Scientist: The site on this gammaproteobacterial CobQ/CobB/MinD/ParA nucleotide binding domain-containing protein is mostly helical, with nonpolar side chains lying among arginines and acidic residues. How does a binder cover the greasy parts while accommodating the charges?

The target sequence is: MTGKIVSVANSKGGVGKSTKAANLAIDAANKGLNVLLVDSEKSGTMLDYGNRDIENLTVINGYEKAFPKMLDVYRNSYDLIMVDTAGVNADLQGDDDNFQETLNHKILTKTDLLIIPVEPSPVAIRKTYRFIQTAENYLEAARGNMQAIIVVNKYSAQTKLSRELVRDLPTLTDIPVSKNRIRKAECVMQAEIDLLSVNEYAPNEKVALDIRLFEKEVFELLGFEEVKL

The starting design, a 78-residue minibinder, is: MSAEERIEAEAEAVDDPLEDIFWFIFKAIIAELLARNAREGGMSKRAIMREALRRMDPLERAHREFMRELRRALRARA

Here is the predicted structure of the unmutated complex.
Amino acid sequence: MTGKIVSVANSKGGVGKSTKAANLAIDAANKGLNVLLVDSEKSGTMLDYGNRDIENLTVINGYEKAFPKMLDVYRNSYDLIMVDTAGVNADLQGDDDNFQETLNHKILTKTDLLIIPVEPSPVAIRKTYRFIQTAENYLEAARGNMQAIIVVNKYSAQTKLSRELVRDLPTLTDIPVSKNRIRKAECVMQAEIDLLSVNEYAPNEKVALDIRLFEKEVFELLGFEEVKL
Amino acid sequence: MSAEERIEAEAEAVDDPLEDIFWFIFKAIIAELLARNAREGGMSKRAIMREALRRMDPLERAHREFMRELRRALRARA
Repeated sequence: MTGKIVSVANSKGGVGKSTKAANLAIDAANKGLNVLLVDSEKSGTMLDYGNRDIENLTVINGYEKAFPKMLDVYRNSYDLIMVDTAGVNADLQGDDDNFQETLNHKILTKTDLLIIPVEPSPVAIRKTYRFIQTAENYLEAARGNMQAIIVVNKYSAQTKLSRELVRDLPTLTDIPVSKNRIRKAECVMQAEIDLLSVNEYAPNEKVALDIRLFEKEVFELLGFEEVKL
Repeated sequence: MSAEERIEAEAEAVDDPLEDIFWFIFKAIIAELLARNAREGGMSKRAIMREALRRMDPLERAHREFMRELRRALRARA
């Protein structure tokens, strides 16, 4: 079976690092999948997860010109290739910004599943909608070979903004919106600090259940059989 | 109150009124486009969102220019 490439795209300046990519990668590796976690941002903050002693998890730096071509090779060696991509920023200037944007483009053209986290803040919502327009172009160009899913992150049912987002977003895009919203919880940041998945750090917290349900949905979209595990 | 709490409160206070205004304008534009599409048709979900974002572009650009001038003025006063 050829490895599946999953990319997580966040808005630039979004809250939280790419904890969704790390959570999916760690949890998949702990379930026995052979996983490659790729940091494709200049900062390299995801590379610290390589210090984890997790069987079946390999972490690499993908912030290199040659990386997108290696994705085809990695499909032969890994069950899951998780790529943390930087969001597109219309205000980017300079050579490093152009390289990052070119790198993101090449990664997205090879992506099997694109995960689009959205946070319920006005700025984050607008930036995500701009990325959704871009994602729809990639989906159209892929002619059915690519899937995408939107997940609401840092959800709070007590705020009007969260409730409006989940109500309105499905009426404004054809990209599926996951019913598995990830609630706001402080333990998510603590897990990230300790280089743990939320499921490892605080398995009994309600947000850990949210993440497990979303991960199950992702693995079903990919055709994985981890449901038995 | 911790220094971290004061920093968070100050950051929220600086951005709250402008974020609320832009959010209101964005929702109003979307509501107008949805109402027009209900009457006249011819717009997909994708087209509605694209047009709403296009209308927001000059507002967001003007806001960025305003914030640059505000920060310059504050630094000069400091």

Colleague: The structures and binding effects here are all computed, not measured, and may be mistaken. The binder meets the target with two helices. Each candidate is compared with the baseline, the best design up to that point.

Scientist: Would F22→P/F26→K, in the binder's first helix, help or hurt the interaction?

Colleague: Hurt, and badly, the predictions say. F26 rests against target R126 and Y129, while F22 only grazes R126. The candidate has no reliable placement on the target. Proline may disrupt the helix, and lysine puts positive charge near an arginine, but their effects can't be separated.

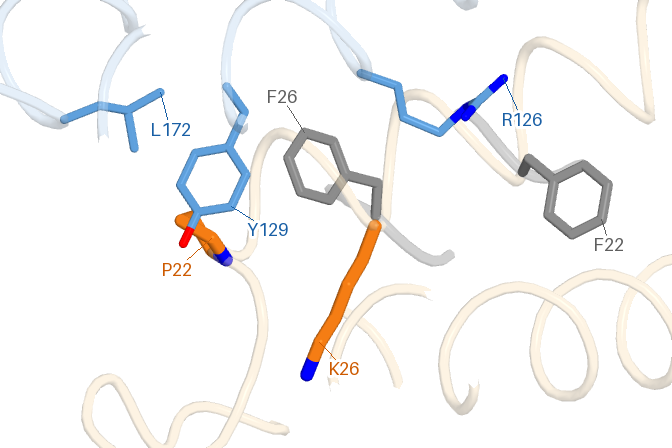
F22→P/F26→K near target R126, Y129 and L172, with old side chains gray, new ones orange and target residues blue. These views use one predicted model apiece and draw its polar contacts as dashes; the text counts only contacts that most of the models share.

Scientist: Is binding preserved, improved or reduced following I48→E, in the second helix?

Colleague: Predicted binding is greatly reduced. I48 just brushes target L172, and the candidate's position is uncertain, so contacts explain little. Perhaps a charge is costly in a spot that suits a nonpolar side chain.

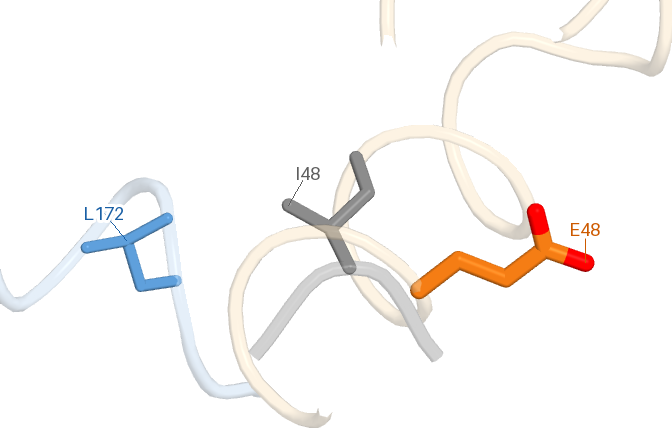
I48→E laid onto the baseline's pose, beside target L172.

Scientist: Tell me how the K45→E substitution alters the interaction.

Colleague: It is expected to diminish. K45, on the second helix, hydrogen-bonds to the backbone of target P170, lies along T171, L172 and T173, and forms a salt bridge with D174. No dependable arrangement emerges with glutamate, which cannot donate that hydrogen bond and would presumably repel D174.

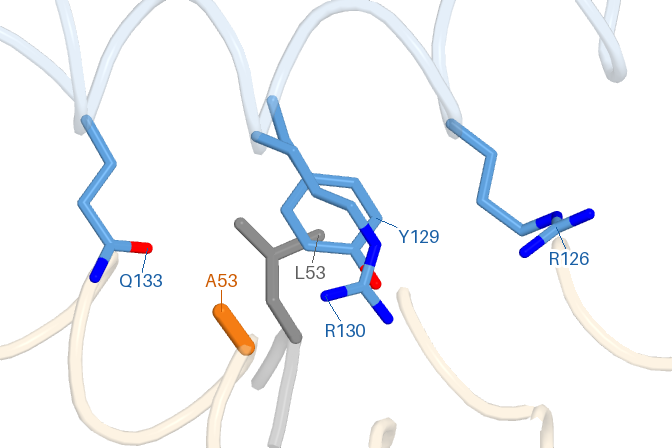
L53→A near target R126, Y129, R130 and Q133.

Scientist: And how would E19→D/L53→A, which precedes that lysine substitution in the series, change the interaction?

Colleague: It would weaken it, as modelled. E19, on the first helix, sits against target P122 and V123, and L53, on the second, against Y129, R130 and Q133. Both replacements are shorter and may fail to reach, though the candidate can't be placed with confidence and neither substitution is isolated.

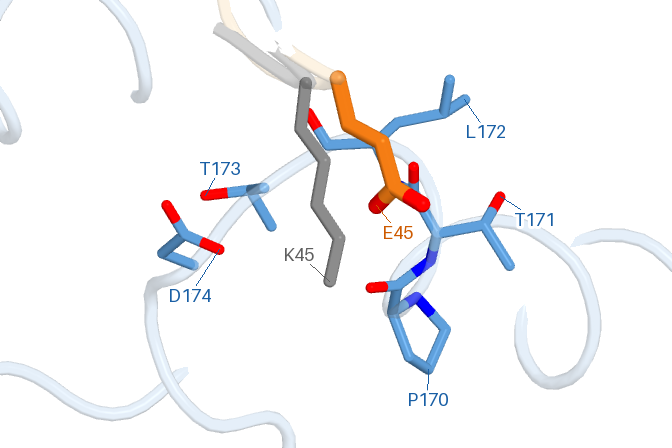
K45→E laid onto the baseline's pose, beside target P170, T171, L172, T173 and D174.

Scientist: Would F22→D/I30→M, both in the first helix, help or hurt?

Colleague: They are predicted to hurt. In the baseline, I30 leans on target L172 and F22 lightly touches R126. The new contacts are uncertain. Aspartate is a poor helix former and methionine may fit differently from branched isoleucine, so either could be responsible. The starting design remains the baseline.

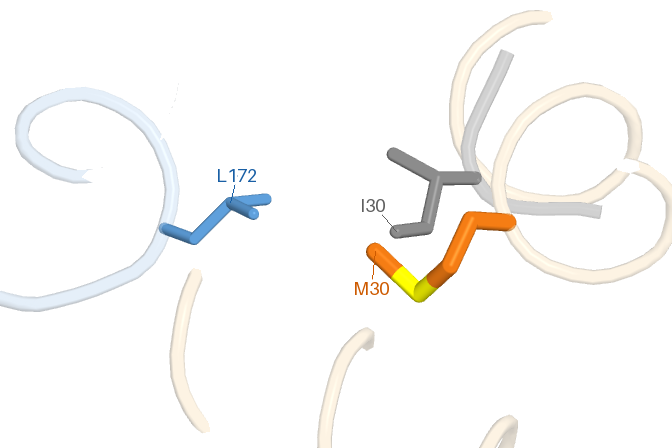
I30→M beside target L172.

Scientist: Is binding preserved, improved or reduced following M49→L?

Colleague: Improved, by prediction, and this becomes the baseline. M49, on the second helix, contacts target Y129, Q133 and L172. Leucine keeps Y129 and Q133 and meets I132 in place of L172. Its branched, less flexible side chain plausibly fits this largely nonpolar patch more snugly.

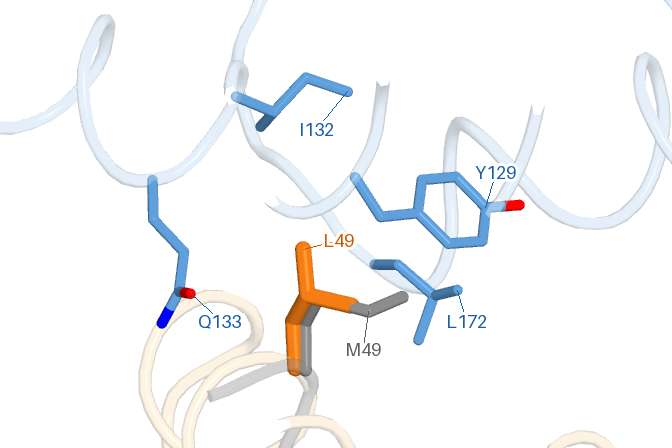
M49→L among target Y129, I132, Q133 and L172.

Scientist: Describe how R46→Y, on the same helix, alters the interaction.

Colleague: It leaves the computed interaction about the same, so R46 stays. Arginine forms salt bridges with target E136 and E140 and hydrogen-bonds to N137. Tyrosine gives up the bridges but bonds to N137 and lies against Q133 and E136, which may compensate.

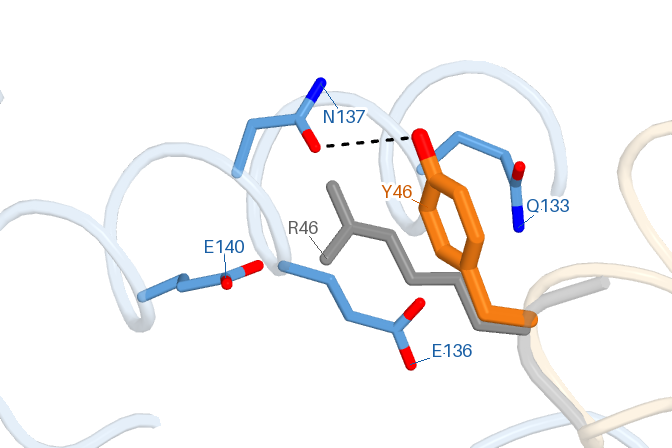
R46→Y near target Q133, E136, N137 and E140.

Scientist: How would E19→Q/D20→W, in the first helix, change the interaction?

Colleague: It is predicted to strengthen it, and both substitutions carry forward. In this baseline, E19 touches target V123 and pairs with the charge of R126. Glutamine still touches V123 and hydrogen-bonds to R126 instead. D20 has no consistent partner, whereas tryptophan settles against target P122. Aromatic rings pack well on proline, a plausible benefit, but the credit belongs to the pair.

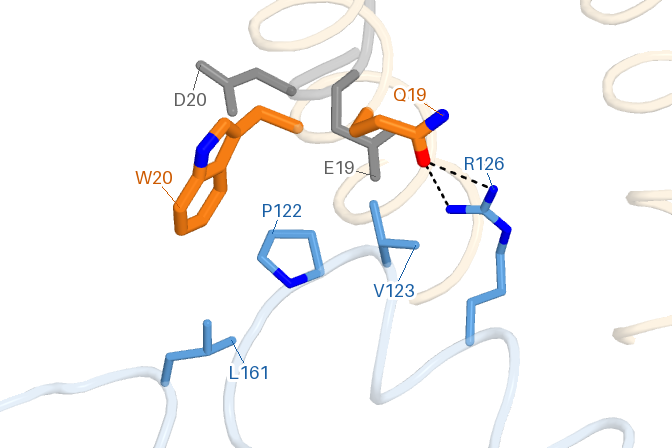
E19→Q/D20→W near target P122, V123, R126 and L161.

Scientist: Would W23→Y, a turn further along, help or hurt?

Colleague: Help, according to the predictions, so it joins the baseline. Both rings cover target P122, I125 and L161, but tyrosine adds a hydrogen bond to E164. Binder K27 also gains a salt bridge with target D168. A ring with a polar tip seems to suit this border between nonpolar and acidic surface.

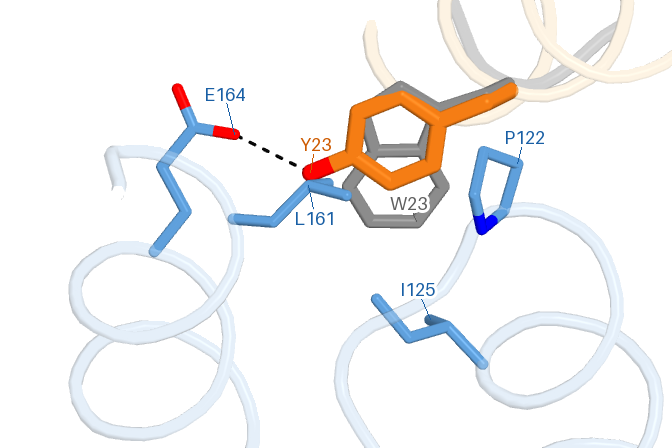
W23→Y against target P122, I125, L161 and E164.

Scientist: Is binding preserved, improved or reduced following R50→Q/L53→M, in the second helix?

Colleague: Predicted binding is preserved, and the baseline stands. Position 50 only skims target Q133 either way. Methionine keeps L53's contacts with target R130 and Q133, including a backbone hydrogen bond to R130, but loses Y129. Elsewhere, binder L49 picks up target Q133 and binder R64 reaches target L92, while R46 loses its bridge to target E136. These shifts may cancel.

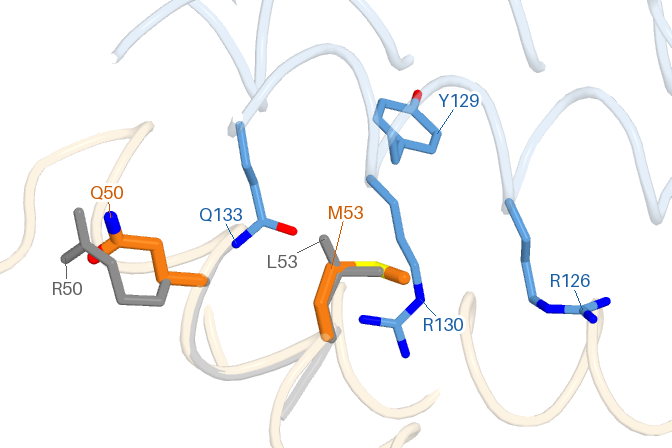
R50→Q/L53→M near target R126, Y129, R130 and Q133.

Scientist: Tell me what R46→Q does to the interaction.

Colleague: The modelled interaction is essentially unaltered, and arginine is kept. Glutamine still rests on target E136 and hydrogen-bonds to D174 rather than N137, with no salt bridges. Together with the tyrosine candidate, this suggests that position 46 can do without a charge.

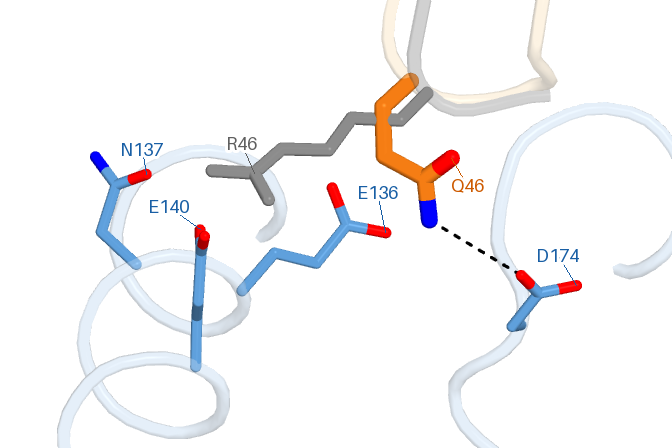
R46→Q near target E136, N137, E140 and D174.

Scientist: How would F22→L/F26→M change the interaction?

Colleague: It is expected to strengthen it, making this the baseline. On the first helix, F22 now lies against target R126 and F26 against Y129. Leucine maintains the R126 contact, while methionine spans R126 and Y129. Binder I30 also reaches Y129, although target R130 loses its hydrogen bond with binder L53 and its salt bridge with binder E60. Slimmer nonpolar side chains may let the helix seat better, but neither substitution can be credited alone.

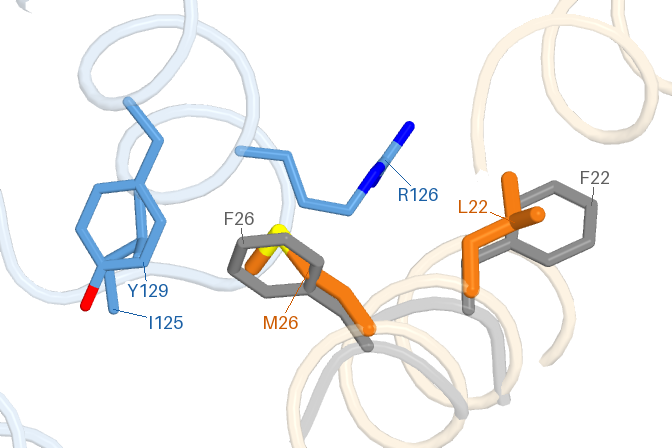
F22→L/F26→M near target I125, R126 and Y129.

Scientist: Would E60→W, in the second helix, help or hurt?

Colleague: Hurt, as computed, so E60 stays. Glutamate forms a salt bridge with target R126, whereas tryptophan simply lies against it. Binder Q19, L22 and M26 all lose their contacts with that arginine, though L49 gains target L172. Glutamate may hold R126 where the first helix can engage it, or the bulky ring may crowd its neighbours out.

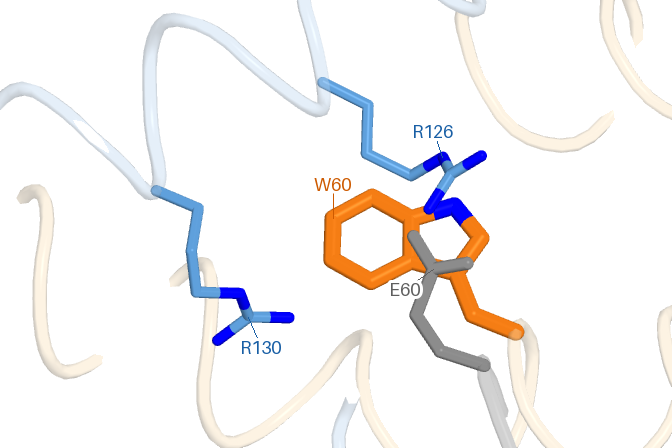
E60→W beside target R126 and R130.

Scientist: Is binding preserved, improved or reduced following E8→D?

Colleague: Preserved, in the predictions, and the baseline is unchanged. Neither residue makes lasting contact with the target from this early part of the first helix, which probably explains the indifference.

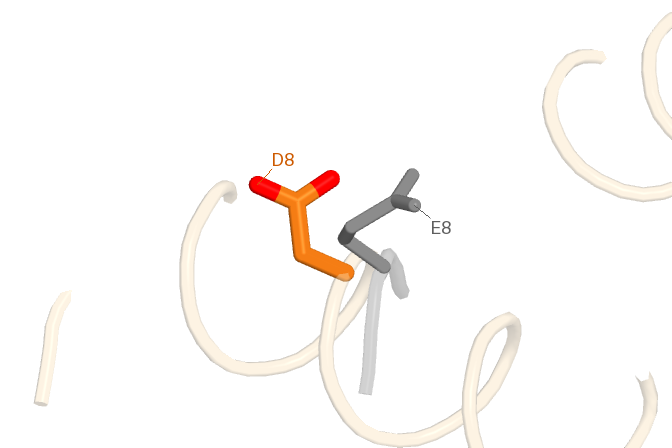
E8→D, with no target residue near enough to draw.

Scientist: Describe how I48→L alters the interaction.

Colleague: It leaves the predicted interaction much as it is, so I48 is retained. Both side chains make only glancing contact with target L172. Given the large loss with glutamate, nonpolar character seems to matter more than exact shape at this second-helix position.

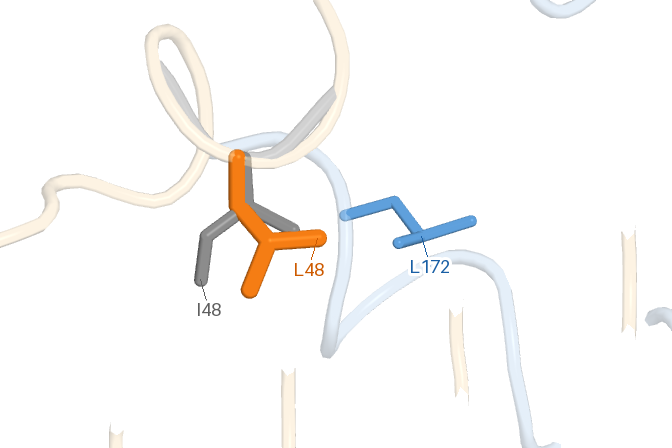
I48→L beside target L172.

Scientist: Which design ranks highest overall?

Colleague: The one carrying E19→Q/D20→W/F22→L/W23→Y/F26→M/M49→L. Its predicted binding is far better than the starting design's, and its interface is modelled with confidence.

Its sequence is: MSAEERIEAEAEAVDDPLQWILYFIMKAIIAELLARNAREGGMSKRAILREALRRMDPLERAHREFMRELRRALRARA

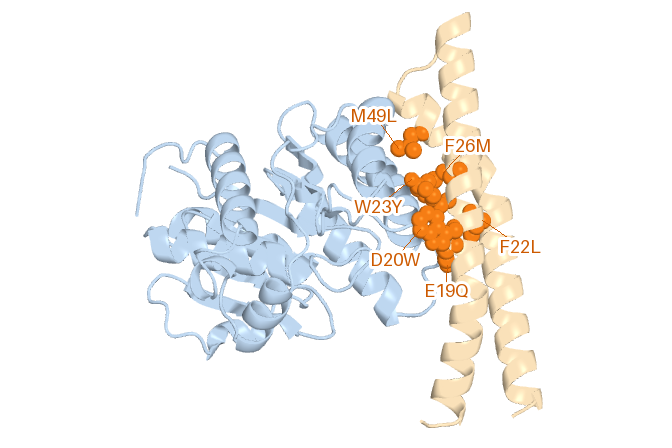
The whole final complex, with the target pale blue, the binder pale orange and side chains that differ from the start as orange spheres.

Scientist: So what does this target want from a binder?

Colleague: The predictions favor aromatic rings at binder positions 20 and 23, over the patch formed by target P122, I125 and L161. Tyrosine is preferred at 23, although its hydrogen bond to target E164 is absent from the final model. Around target Y129 they favor nonaromatic, nonpolar side chains, namely binder M26, I30, L49 and L53, with L22 against target R126. The evidence for 19, 20, 22, 26, 30 and 53 comes only from paired substitutions.

Polar partners surround that core. Binder K45 meets the target's P170 backbone and D174, and binder E60 and Q19 engage target R126. Binder K27 pairs with target E164 and D168, and binder D57 with target R130, though neither position is varied. Position 46 accepts arginine, tyrosine or glutamine.

The predictions argue against glutamate at 45 or 48 and tryptophan at 60. Less certainly, they disfavor proline or aspartate at 22, lysine at 26, and shortened side chains at 19 and 53.